The starting design was a 79-residue minibinder that laid three strands and their neighbouring loops against the helices and loops of its target, the mitochondrial Cx9C motif-containing protein 4 from Agaricomycetes.

Target sequence, possibly one domain of the protein: MAASDDPPCQTEACSLHDCLKKNTYAPDKCDRHLRNLYDCCQRMYDQSGGKGESTACPMPQVVARWIKAHPRK

Starting binder: DNFNYSGNPTPSPKEAAKIVKEFAKIAKKGGLILAKLEKDGSLFVRLIDEDGKIAVIKIKDKKVQALAKEKFKNQAFLQ

Predicted starting complex, target first:
Amino acid sequence: MAASDDPPCQTEACSLHDCLKKNTYAPDKCDRHLRNLYDCCQRMYDQSGGKGESTACPMPQVVARWIKAHPRK
Amino acid sequence: DNFNYSGNPTPSPKEAAKIVKEFAKIAKKGGLILAKLEKDGSLFVRLIDEDGKIAVIKIKDKKVQALAKEKFKNQAFLQ
């Protein structure tokens, strides 16, 4: 599970892209995939003490802010 | 104010180059670019902004694809 990918979280980014491609006019159907990517990014940042990076992940503060604004139900 | 490009997914090369530059500016503010080269040779580029809003452009022109690769060099180019 994909914080160990190269680049980290590439699998989740690909899954999000595929979902968005299938749901061009209903991106809300892909929120689960976006959440999965950002959870992966958060795990990568946690495991690297905040020093890791991935081209598949936004900056740590953006990930943290988005997750806080979109709690799990 | 809000950036949300959902219009013509296959703009002219000139329009596409302009949109690529705008996508790069927004990604620099903390957004995310996801780009994938499709089987037909088109590059699909998705911008996810800081709020999670999503925009897309499909780039057919090879010169504009090269510009996108230059402008998005620190972003994911998906397999």
């Amino acid at each position: 599970m994909a914080a160990s990918d190269d680049p980290p979280c590439q699998t989740e980014a690909c899954s999000l892209h595929d979902c968005l491609k299938k749901n061009t006019y209903a991106p809300d159907k892909c929120d689960r995939h976006l959440r999965n990517l950002y959870d992966c990014c958060q795990r990568m940042y946690d495991q690297s003490g905040g020093k890791g990076e991935s081209t598949a992940c936004p900056m740590p503060q953006v990930v943290a802010r988005w997750i806080k604004a979109h709690p799990r139900k | 104010d809000n950036f949300n490009y959902s219009g013509n997914p296959t703009p002219s090369p000139k329009e596409a180059a302009k949109i690529v530059k705008e996508f790069a500016k927004i990604a620099k503010k903390g957004g995310l670019i996801l780009a994938k080269l499709e089987k037909d040779g088109s590059l699909f580029v998705r911008l996810i902004d800081e709020d999670g809003k999503i925009a897309v452009i499909k780039i057919k022109d090879k010169k504009v694809q090269a510009l996108a690769k230059e402008k998005f060099k620190n972003q994911a180019f998906l397999q």

On the binder's first strand, Leu32 rested against target Ala56, Cys57 and Pro58, and Leu34 against target Leu16. Binder Lys36 and Glu38 both met target His17 and formed salt bridges with target Asp18 and Lys21, respectively. From the other strands, Arg46 and Ile54 covered target Leu20, and Ile48 met target Leu34. In the binder's loops, Glu50 paired with target Arg65, Ala76 made a backbone hydrogen bond with target Thr55, and Leu78 lay across target Ala13, Cys14 and His17.

All structures, gains, losses and neutral effects described here were estimated by computation, not measured. Each round mutated the best design so far, called the reference.

Round 1 introduced K36L/E38D/L78Q, which was predicted to diminish binding. Binder Leu36 still touched target His17 but could not pair with Asp18, the shorter Asp38 hardly reached target Lys21, and Gln78 left the target helix. Losing salt bridges and a hydrophobic contact together plausibly explained the result, though their shares could not be separated.

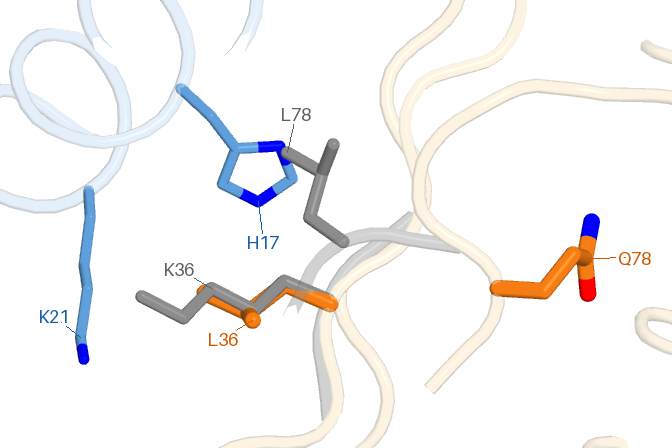
L78Q and K36L near target His17 and Lys21, with the old binder laid onto the new pose, old side chains in gray, new ones in orange and target residues in blue. Throughout, dashed lines are the polar contacts of just the one model drawn; a bond that most other predictions lack is treated as absent in the text.

In round 2, G30L/F44T/G52Y gave a predicted loss. Binder Tyr52 hydrogen-bonded to target Asp31 and leaned on target Leu34, while Leu30 stayed peripheral and Thr44 lost a glancing contact with target His17. The binder also shifted, taking its Leu32 off target Ala56 and Cys57 and onto Leu37. Accommodating larger residues in place of glycines may have cost more than the new contacts returned.

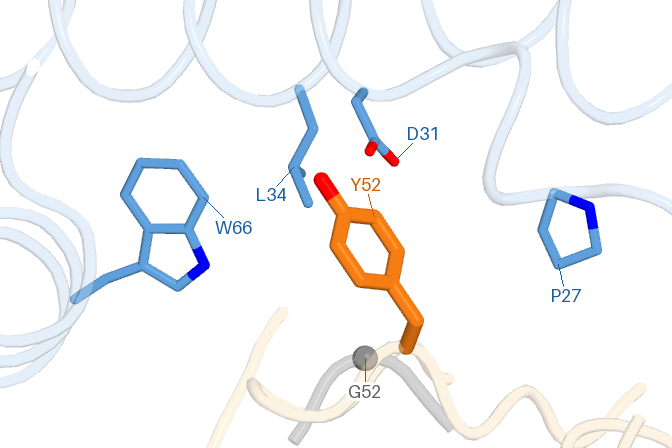
G52Y among target Pro27, Asp31, Leu34 and Trp66, with the old binder laid onto the new pose.

T10Y/K58Y, in round 3, was predicted to boost binding and became the reference. Neither original residue had engaged the target consistently. Now binder Tyr10 lay against target Tyr25, Tyr58 grazed target Lys21 and Thr24, and binder Pro9 and Phe44 gained contacts too. Covering the target's Thr24–Tyr25 loop apparently outweighed losses elsewhere, which included the salt bridge from binder Lys36.

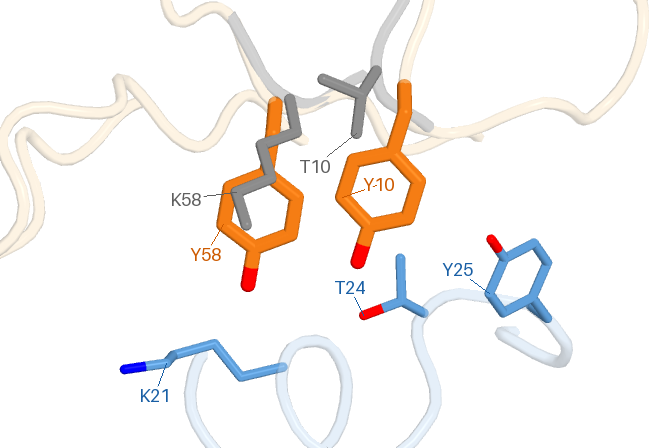
T10Y and K58Y beside target Lys21, Thr24 and Tyr25, with the old binder laid onto the new pose.

Round 4 tested K36M/L78E, which was predicted to be neutral and was not kept. Binder Met36 lay against target His17 as the lysine had, and this reference had no salt bridge there to lose. Glu78 gave up the leucine's contact with target His17, suggesting that binder position 78 contributed little at this stage.

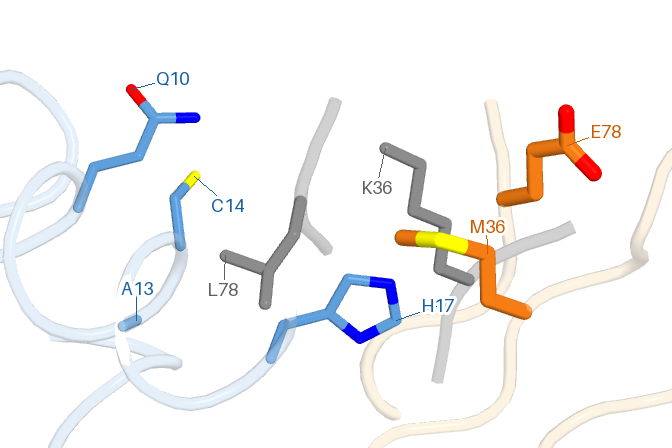
K36M and L78E with target Gln10, Ala13, Cys14 and His17.

L32T/E50P followed in round 5 and was predicted to be deleterious. Where binder Leu32 had spanned target Ala56 to Pro58, the smaller, more polar threonine reached only Pro58. Binder Pro50 lost the backbone hydrogen bond to target Arg65 and merely brushed Val62. Either change could have contributed.

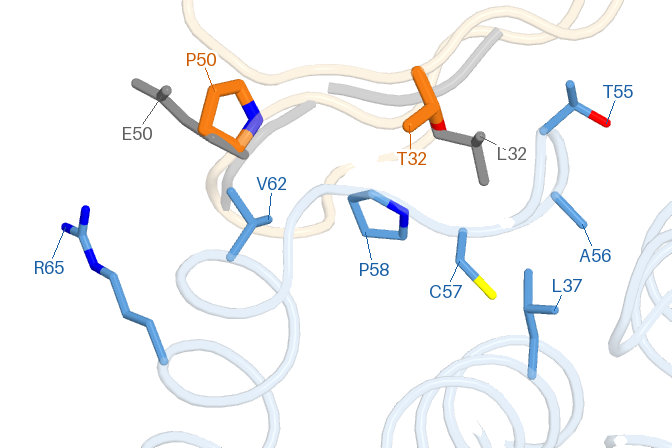
L32T and E50P near target Ala56, Cys57, Pro58, Val62 and Arg65.

Round 6 brought F44L/R46V/E50P, a large predicted gain that made it the new reference. Binder Leu44 retained contact with target His17 and Lys21 and added a backbone hydrogen bond to His17. Val46 gave up the arginine's hydrogen bond but still covered target His17 and Leu20, and this time Pro50 met target Val62 while preserving the bond to Arg65. Compact aliphatic residues probably suited this partly hydrophobic helix face better than a ring and a long cation, although no mutation was tested alone.

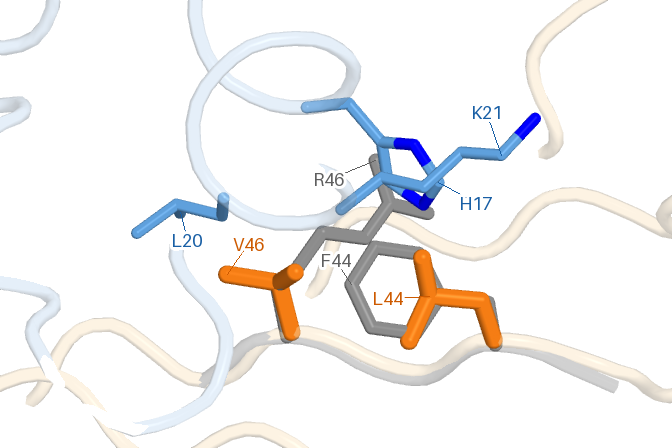
F44L and R46V against target His17, Leu20 and Lys21.

In round 7, L34F/K36E/E38K was predicted to diminish binding sharply. Binder Phe34 extended from target Ala13 to Leu16 and His17. Glu36 traded the salt bridge with target Asp18 for one with Lys21, while binder Lys38 put a positive charge beside that same lysine. Repulsion was a likely cause, and the bulky ring may have added to it, since binder Leu44 and Val46 both lost interactions with target His17.

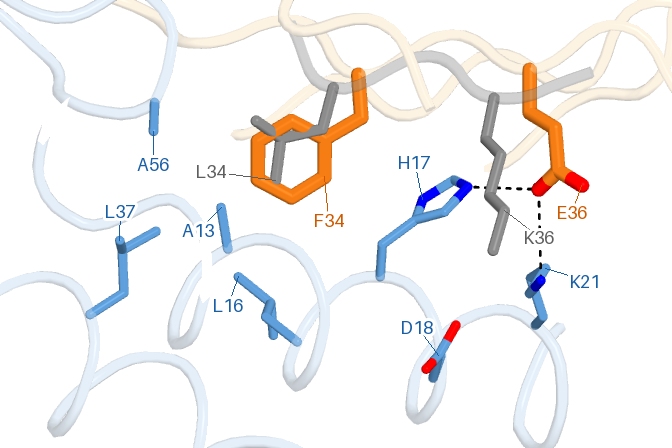
L34F and K36E with target Ala13, Leu16, His17, Asp18 and Lys21.

K36Y/G52W/V56Y, in round 8, was predicted to be very harmful. It replaced the binder lysine paired with target Asp18, a glycine close to target Leu34 and Trp66, and a valine on target Leu20 and Thr24. The variant could not be placed reliably on the target, so crowding by the aromatic rings remained a conjecture.

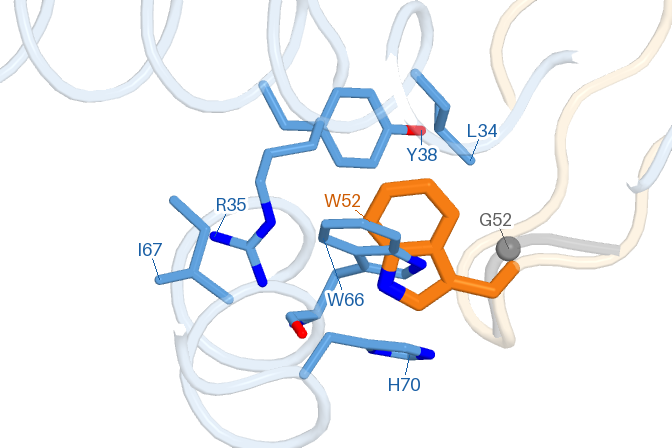
G52W near target Leu34, Tyr38, Trp66 and His70, with the variant laid onto the earlier design's pose.

Round 9 combined Y10A/L34F/N74S for a large predicted loss. Binder Ala10 no longer reached target Tyr25, and Ser74 stayed as marginal as the asparagine had been. Binder Phe34 added target Leu37 and Ala56 to its contacts, yet the second strand again lost interactions with target His17. Both the missing tyrosine and the extra bulk were plausible causes.

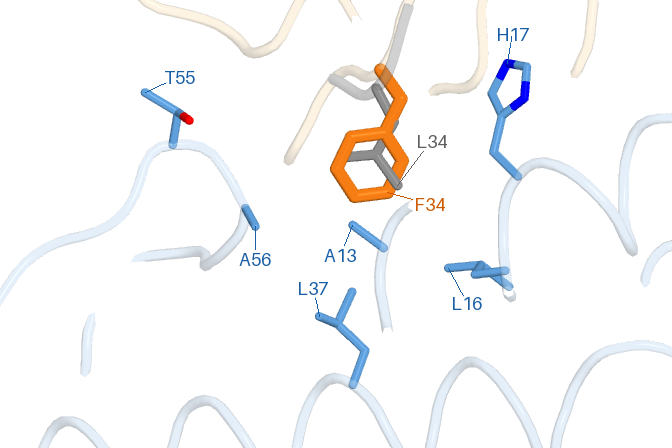
L34F among target Ala13, Leu16, His17, Leu37 and Ala56.

For round 10, K36E/V56I was predicted to be deleterious. Binder Ile56 covered target Leu20 and Thr24 just as valine had. Glu36 found a salt bridge to target Lys21 but sat near the negative Asp18, the lysine's former partner, making the charge reversal the likelier cause.

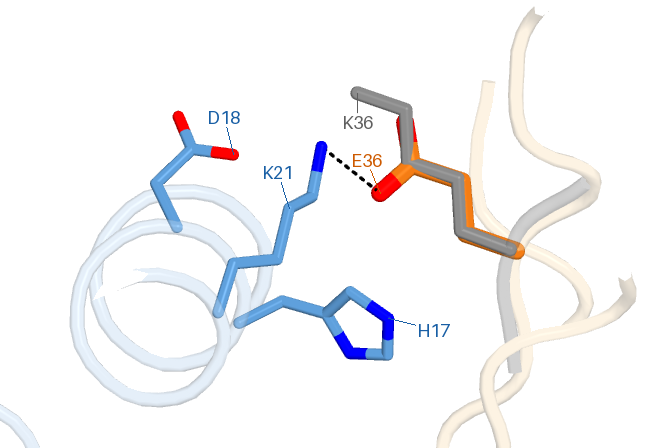
K36E beside target His17, Asp18 and Lys21.

Round 11 tried G30S/L32F, which was predicted to diminish binding greatly. Binder Ser30 only skimmed target Val62, while Phe32 kept the leucine's partners and added target Tyr38. These local contacts did not explain the drop, although binder Leu44 and Val46 once more lost interactions with target His17.

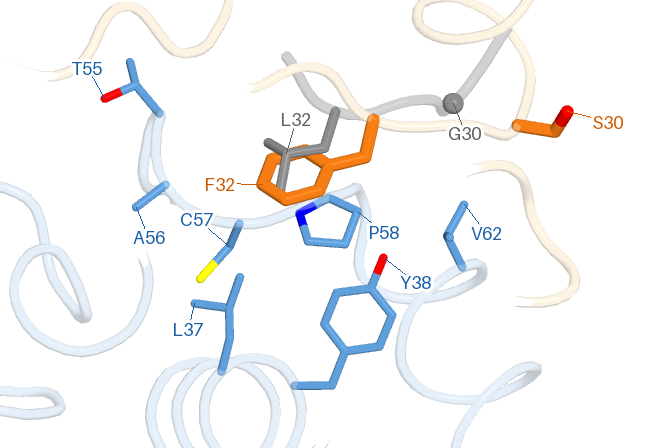
L32F and G30S near target Tyr38, Ala56, Cys57, Pro58 and Val62.

In round 12, K36R/V56I/Y58K was predicted to be harmless, and the reference stood. Binder Arg36 reproduced the contact with target His17 and the salt bridge to Asp18, Ile56 again mimicked valine, and Lys58 lost only faint contacts. Set beside round 10, which shared V56I, this suggested that binder position 36 preferred positive charge to negative.

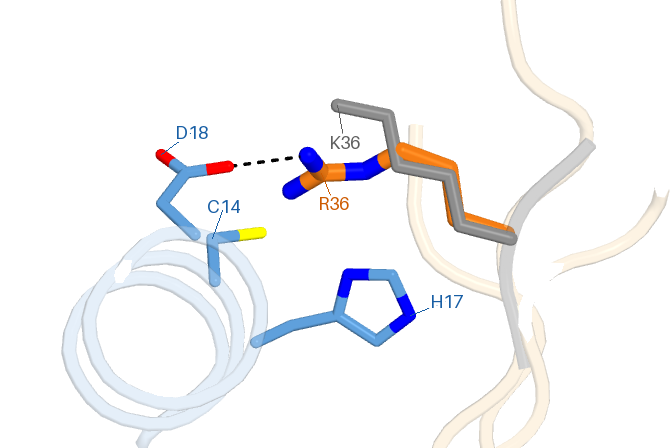
K36R with target Cys14, His17 and Asp18.

Y10V/L44R/P50I produced a predicted loss in round 13. Binder Val10 and its neighbour Pro9 both came away from the target's Thr24–Tyr25 loop. Arg44 bonded to the backbone of target Leu20 but lost the bond to His17, and binder Ile50 kept target Val62 without the bond to Arg65. The cost may have been spread over all three sites.

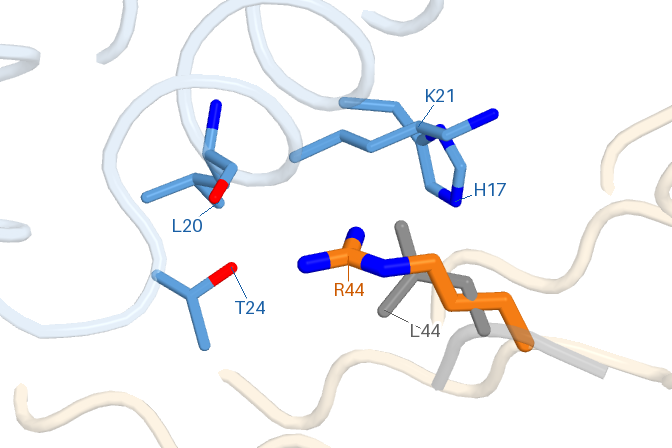
L44R against target His17, Leu20, Lys21 and Thr24.

Round 14 introduced K36N/E38T/I48M, predicted to be strongly deleterious. Binder Asn36 and Thr38 still touched target His17 and Lys21, respectively, but neither could form a salt bridge. Met48 reached beyond target Leu34 to Leu16 and Leu37. That wider hydrophobic contact seemingly could not make up for the lost charge pairs, or itself disturbed the fit.

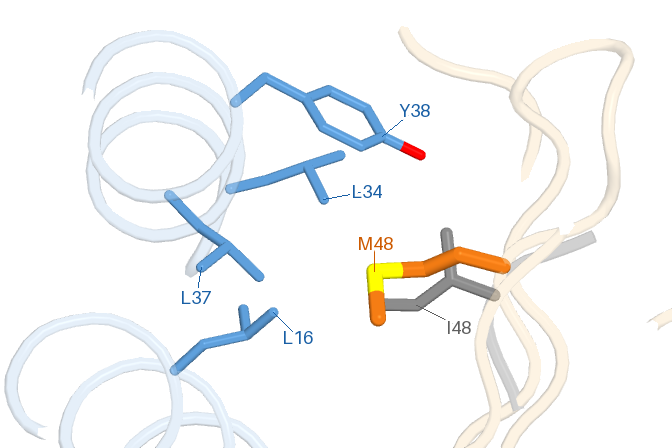
I48M among target Leu16, Leu34, Leu37 and Tyr38.

In round 15, E38Y/V56F/A76S was predicted to be beneficial and was carried forward as the reference. Binder Tyr38 exchanged the salt bridge for hydrogen bonds to target His17 and Asp18, while lying against His17 and Lys21. Binder Phe56 kept target Thr24 and swapped Leu20 for Pro27, and binder Ser76 stayed on target Thr55. Binder Tyr58 also gained a bond to the backbone of target Lys21. Tyrosine may have suited position 38 by offering both a broad surface and a hydroxyl to this polar patch.

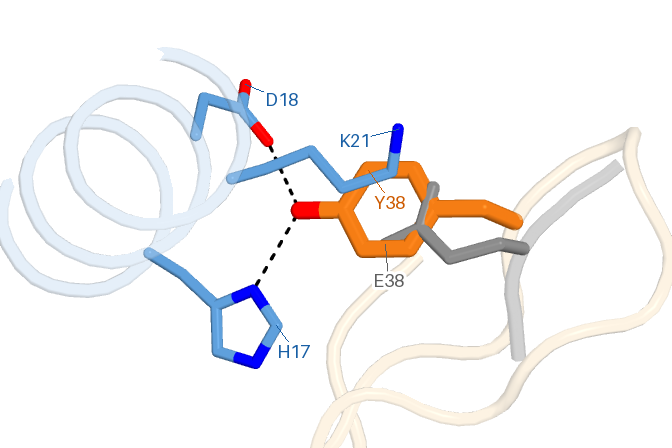
E38Y beside target His17, Asp18 and Lys21.

N2K/A35Y/S76Y, in round 16, was predicted to be harmful. Binder Lys2 reached target Asp28, Tyr76 spread over target Pro7, Gln10, Thr55 and Ala56, and Tyr35 scarcely engaged. Meanwhile binder Lys36 came off target His17, and Ile48 off target Leu34. New contacts at the rim seemed to come at the expense of central ones.

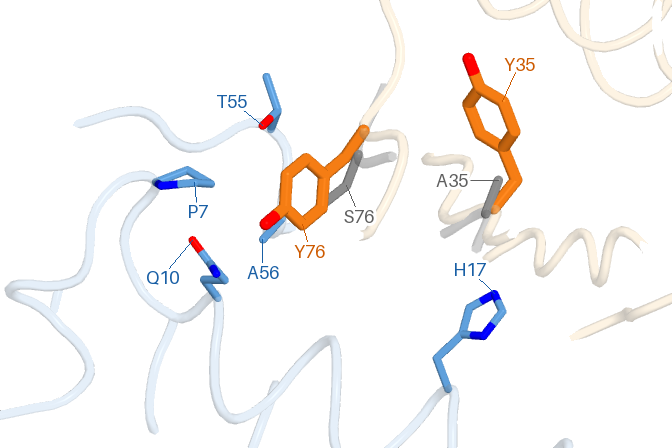
S76Y and A35Y with target Pro7, Gln10, His17, Thr55 and Ala56.

Round 17 tested F3V/G52F/F56W and gave a steep predicted loss. Binder Val3 lost target Pro27, while Trp56 added a bond to the backbone of target Thr24. Phe52 met target Val62, Arg65 and Trp66, but binder Ile48 parted from target Leu34. As in rounds 2 and 8, a ring at binder position 52 may have altered how the strands sat.

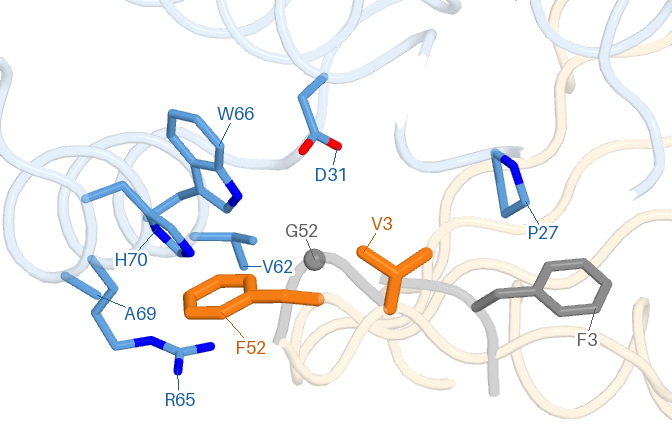
G52F and F3V near target Pro27, Asp31, Val62, Arg65 and Trp66.

Y38E/S76A came in round 18 and was predicted to diminish binding markedly. It undid part of round 15 while retaining binder Phe56. Glu38 regained its salt bridge with target Lys21 but lost the bonds to His17 and Asp18, and binder Tyr58 let go of target Lys21. Since alanine and serine at binder position 76 touched target Thr55 alike, binder Tyr38 was probably the more important residue.

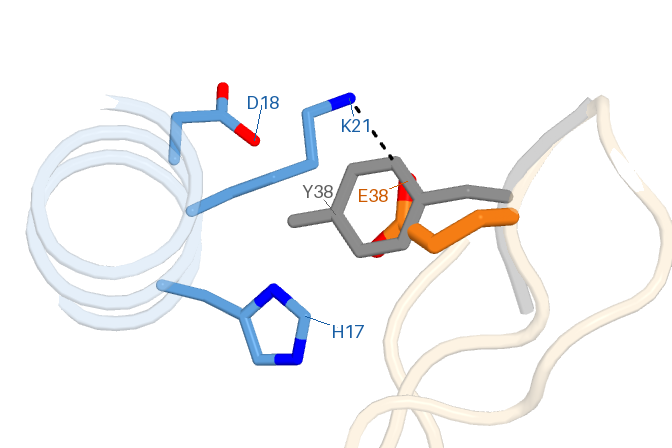
Y38E beside target His17, Asp18 and Lys21.

In round 19, Y10E/V46L/G52A was predicted to be highly deleterious. Binder Glu10 hydrogen-bonded to target Tyr25 instead of resting on Thr24, Leu46 additionally reached target Leu16, and Ala52 met target Trp66. Along the binder's first strand, Leu32 lost target Ala56 and Leu34 lost target Ala13. Even modest added bulk may have unsettled the fit, though removing the tyrosine could also have mattered.

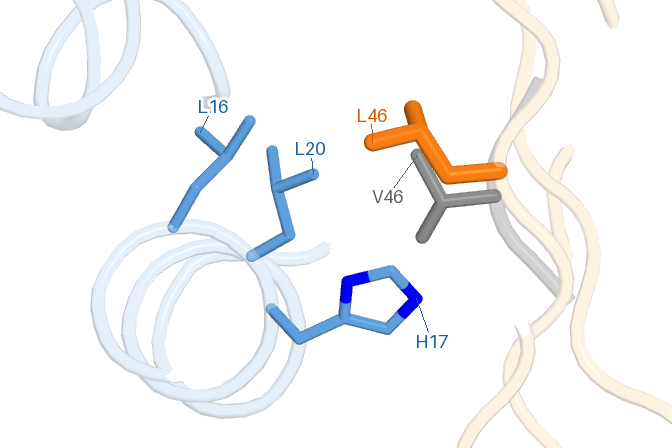
V46L against target Leu16, His17 and Leu20.

The best design overall was that of round 15, which carried T10Y/E38Y/F44L/R46V/E50P/V56F/K58Y/A76S and represented a large predicted gain over the start, with a confidently modelled interface.

Final binder: DNFNYSGNPYPSPKEAAKIVKEFAKIAKKGGLILAKLYKDGSLLVVLIDPDGKIAFIYIKDKKVQALAKEKFKNQSFLQ

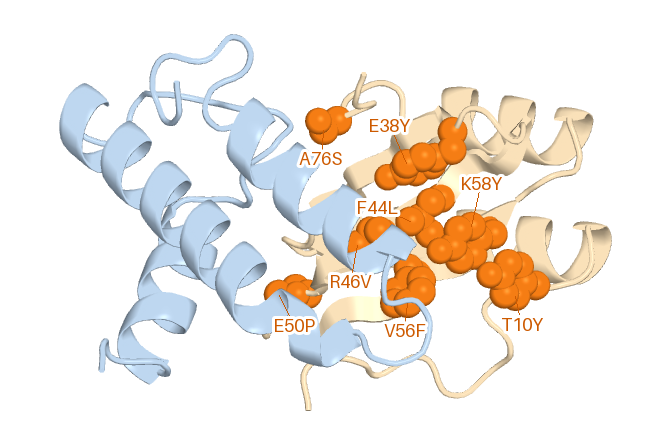
The whole final complex, with the target in pale blue, the binder in pale orange and side chains that differ from the start as orange spheres.

Taken together, the predictions favored a binder centred on target His17, Asp18, Leu20 and Lys21. On the binder, that meant lysine or arginine at 36, tyrosine at 38, and compact hydrophobic residues at 44 and 46, supported by Leu32, Leu34 and Ile48. They also favored aromatic residues at binder positions 10, 56 and 58 to cover the target from Lys21 to Pro27, and a backbone at 50 able to hydrogen-bond to target Arg65. Because mutations always came in groups, these preferences were inferences. The changes to avoid, by the same predictions, were negative charge at binder position 36, positive charge at 38, phenylalanine at 32 or 34, threonine at 32, and replacement of Gly52 or Tyr10. Larger side chains often added contacts yet lowered predicted binding when existing contacts elsewhere gave way.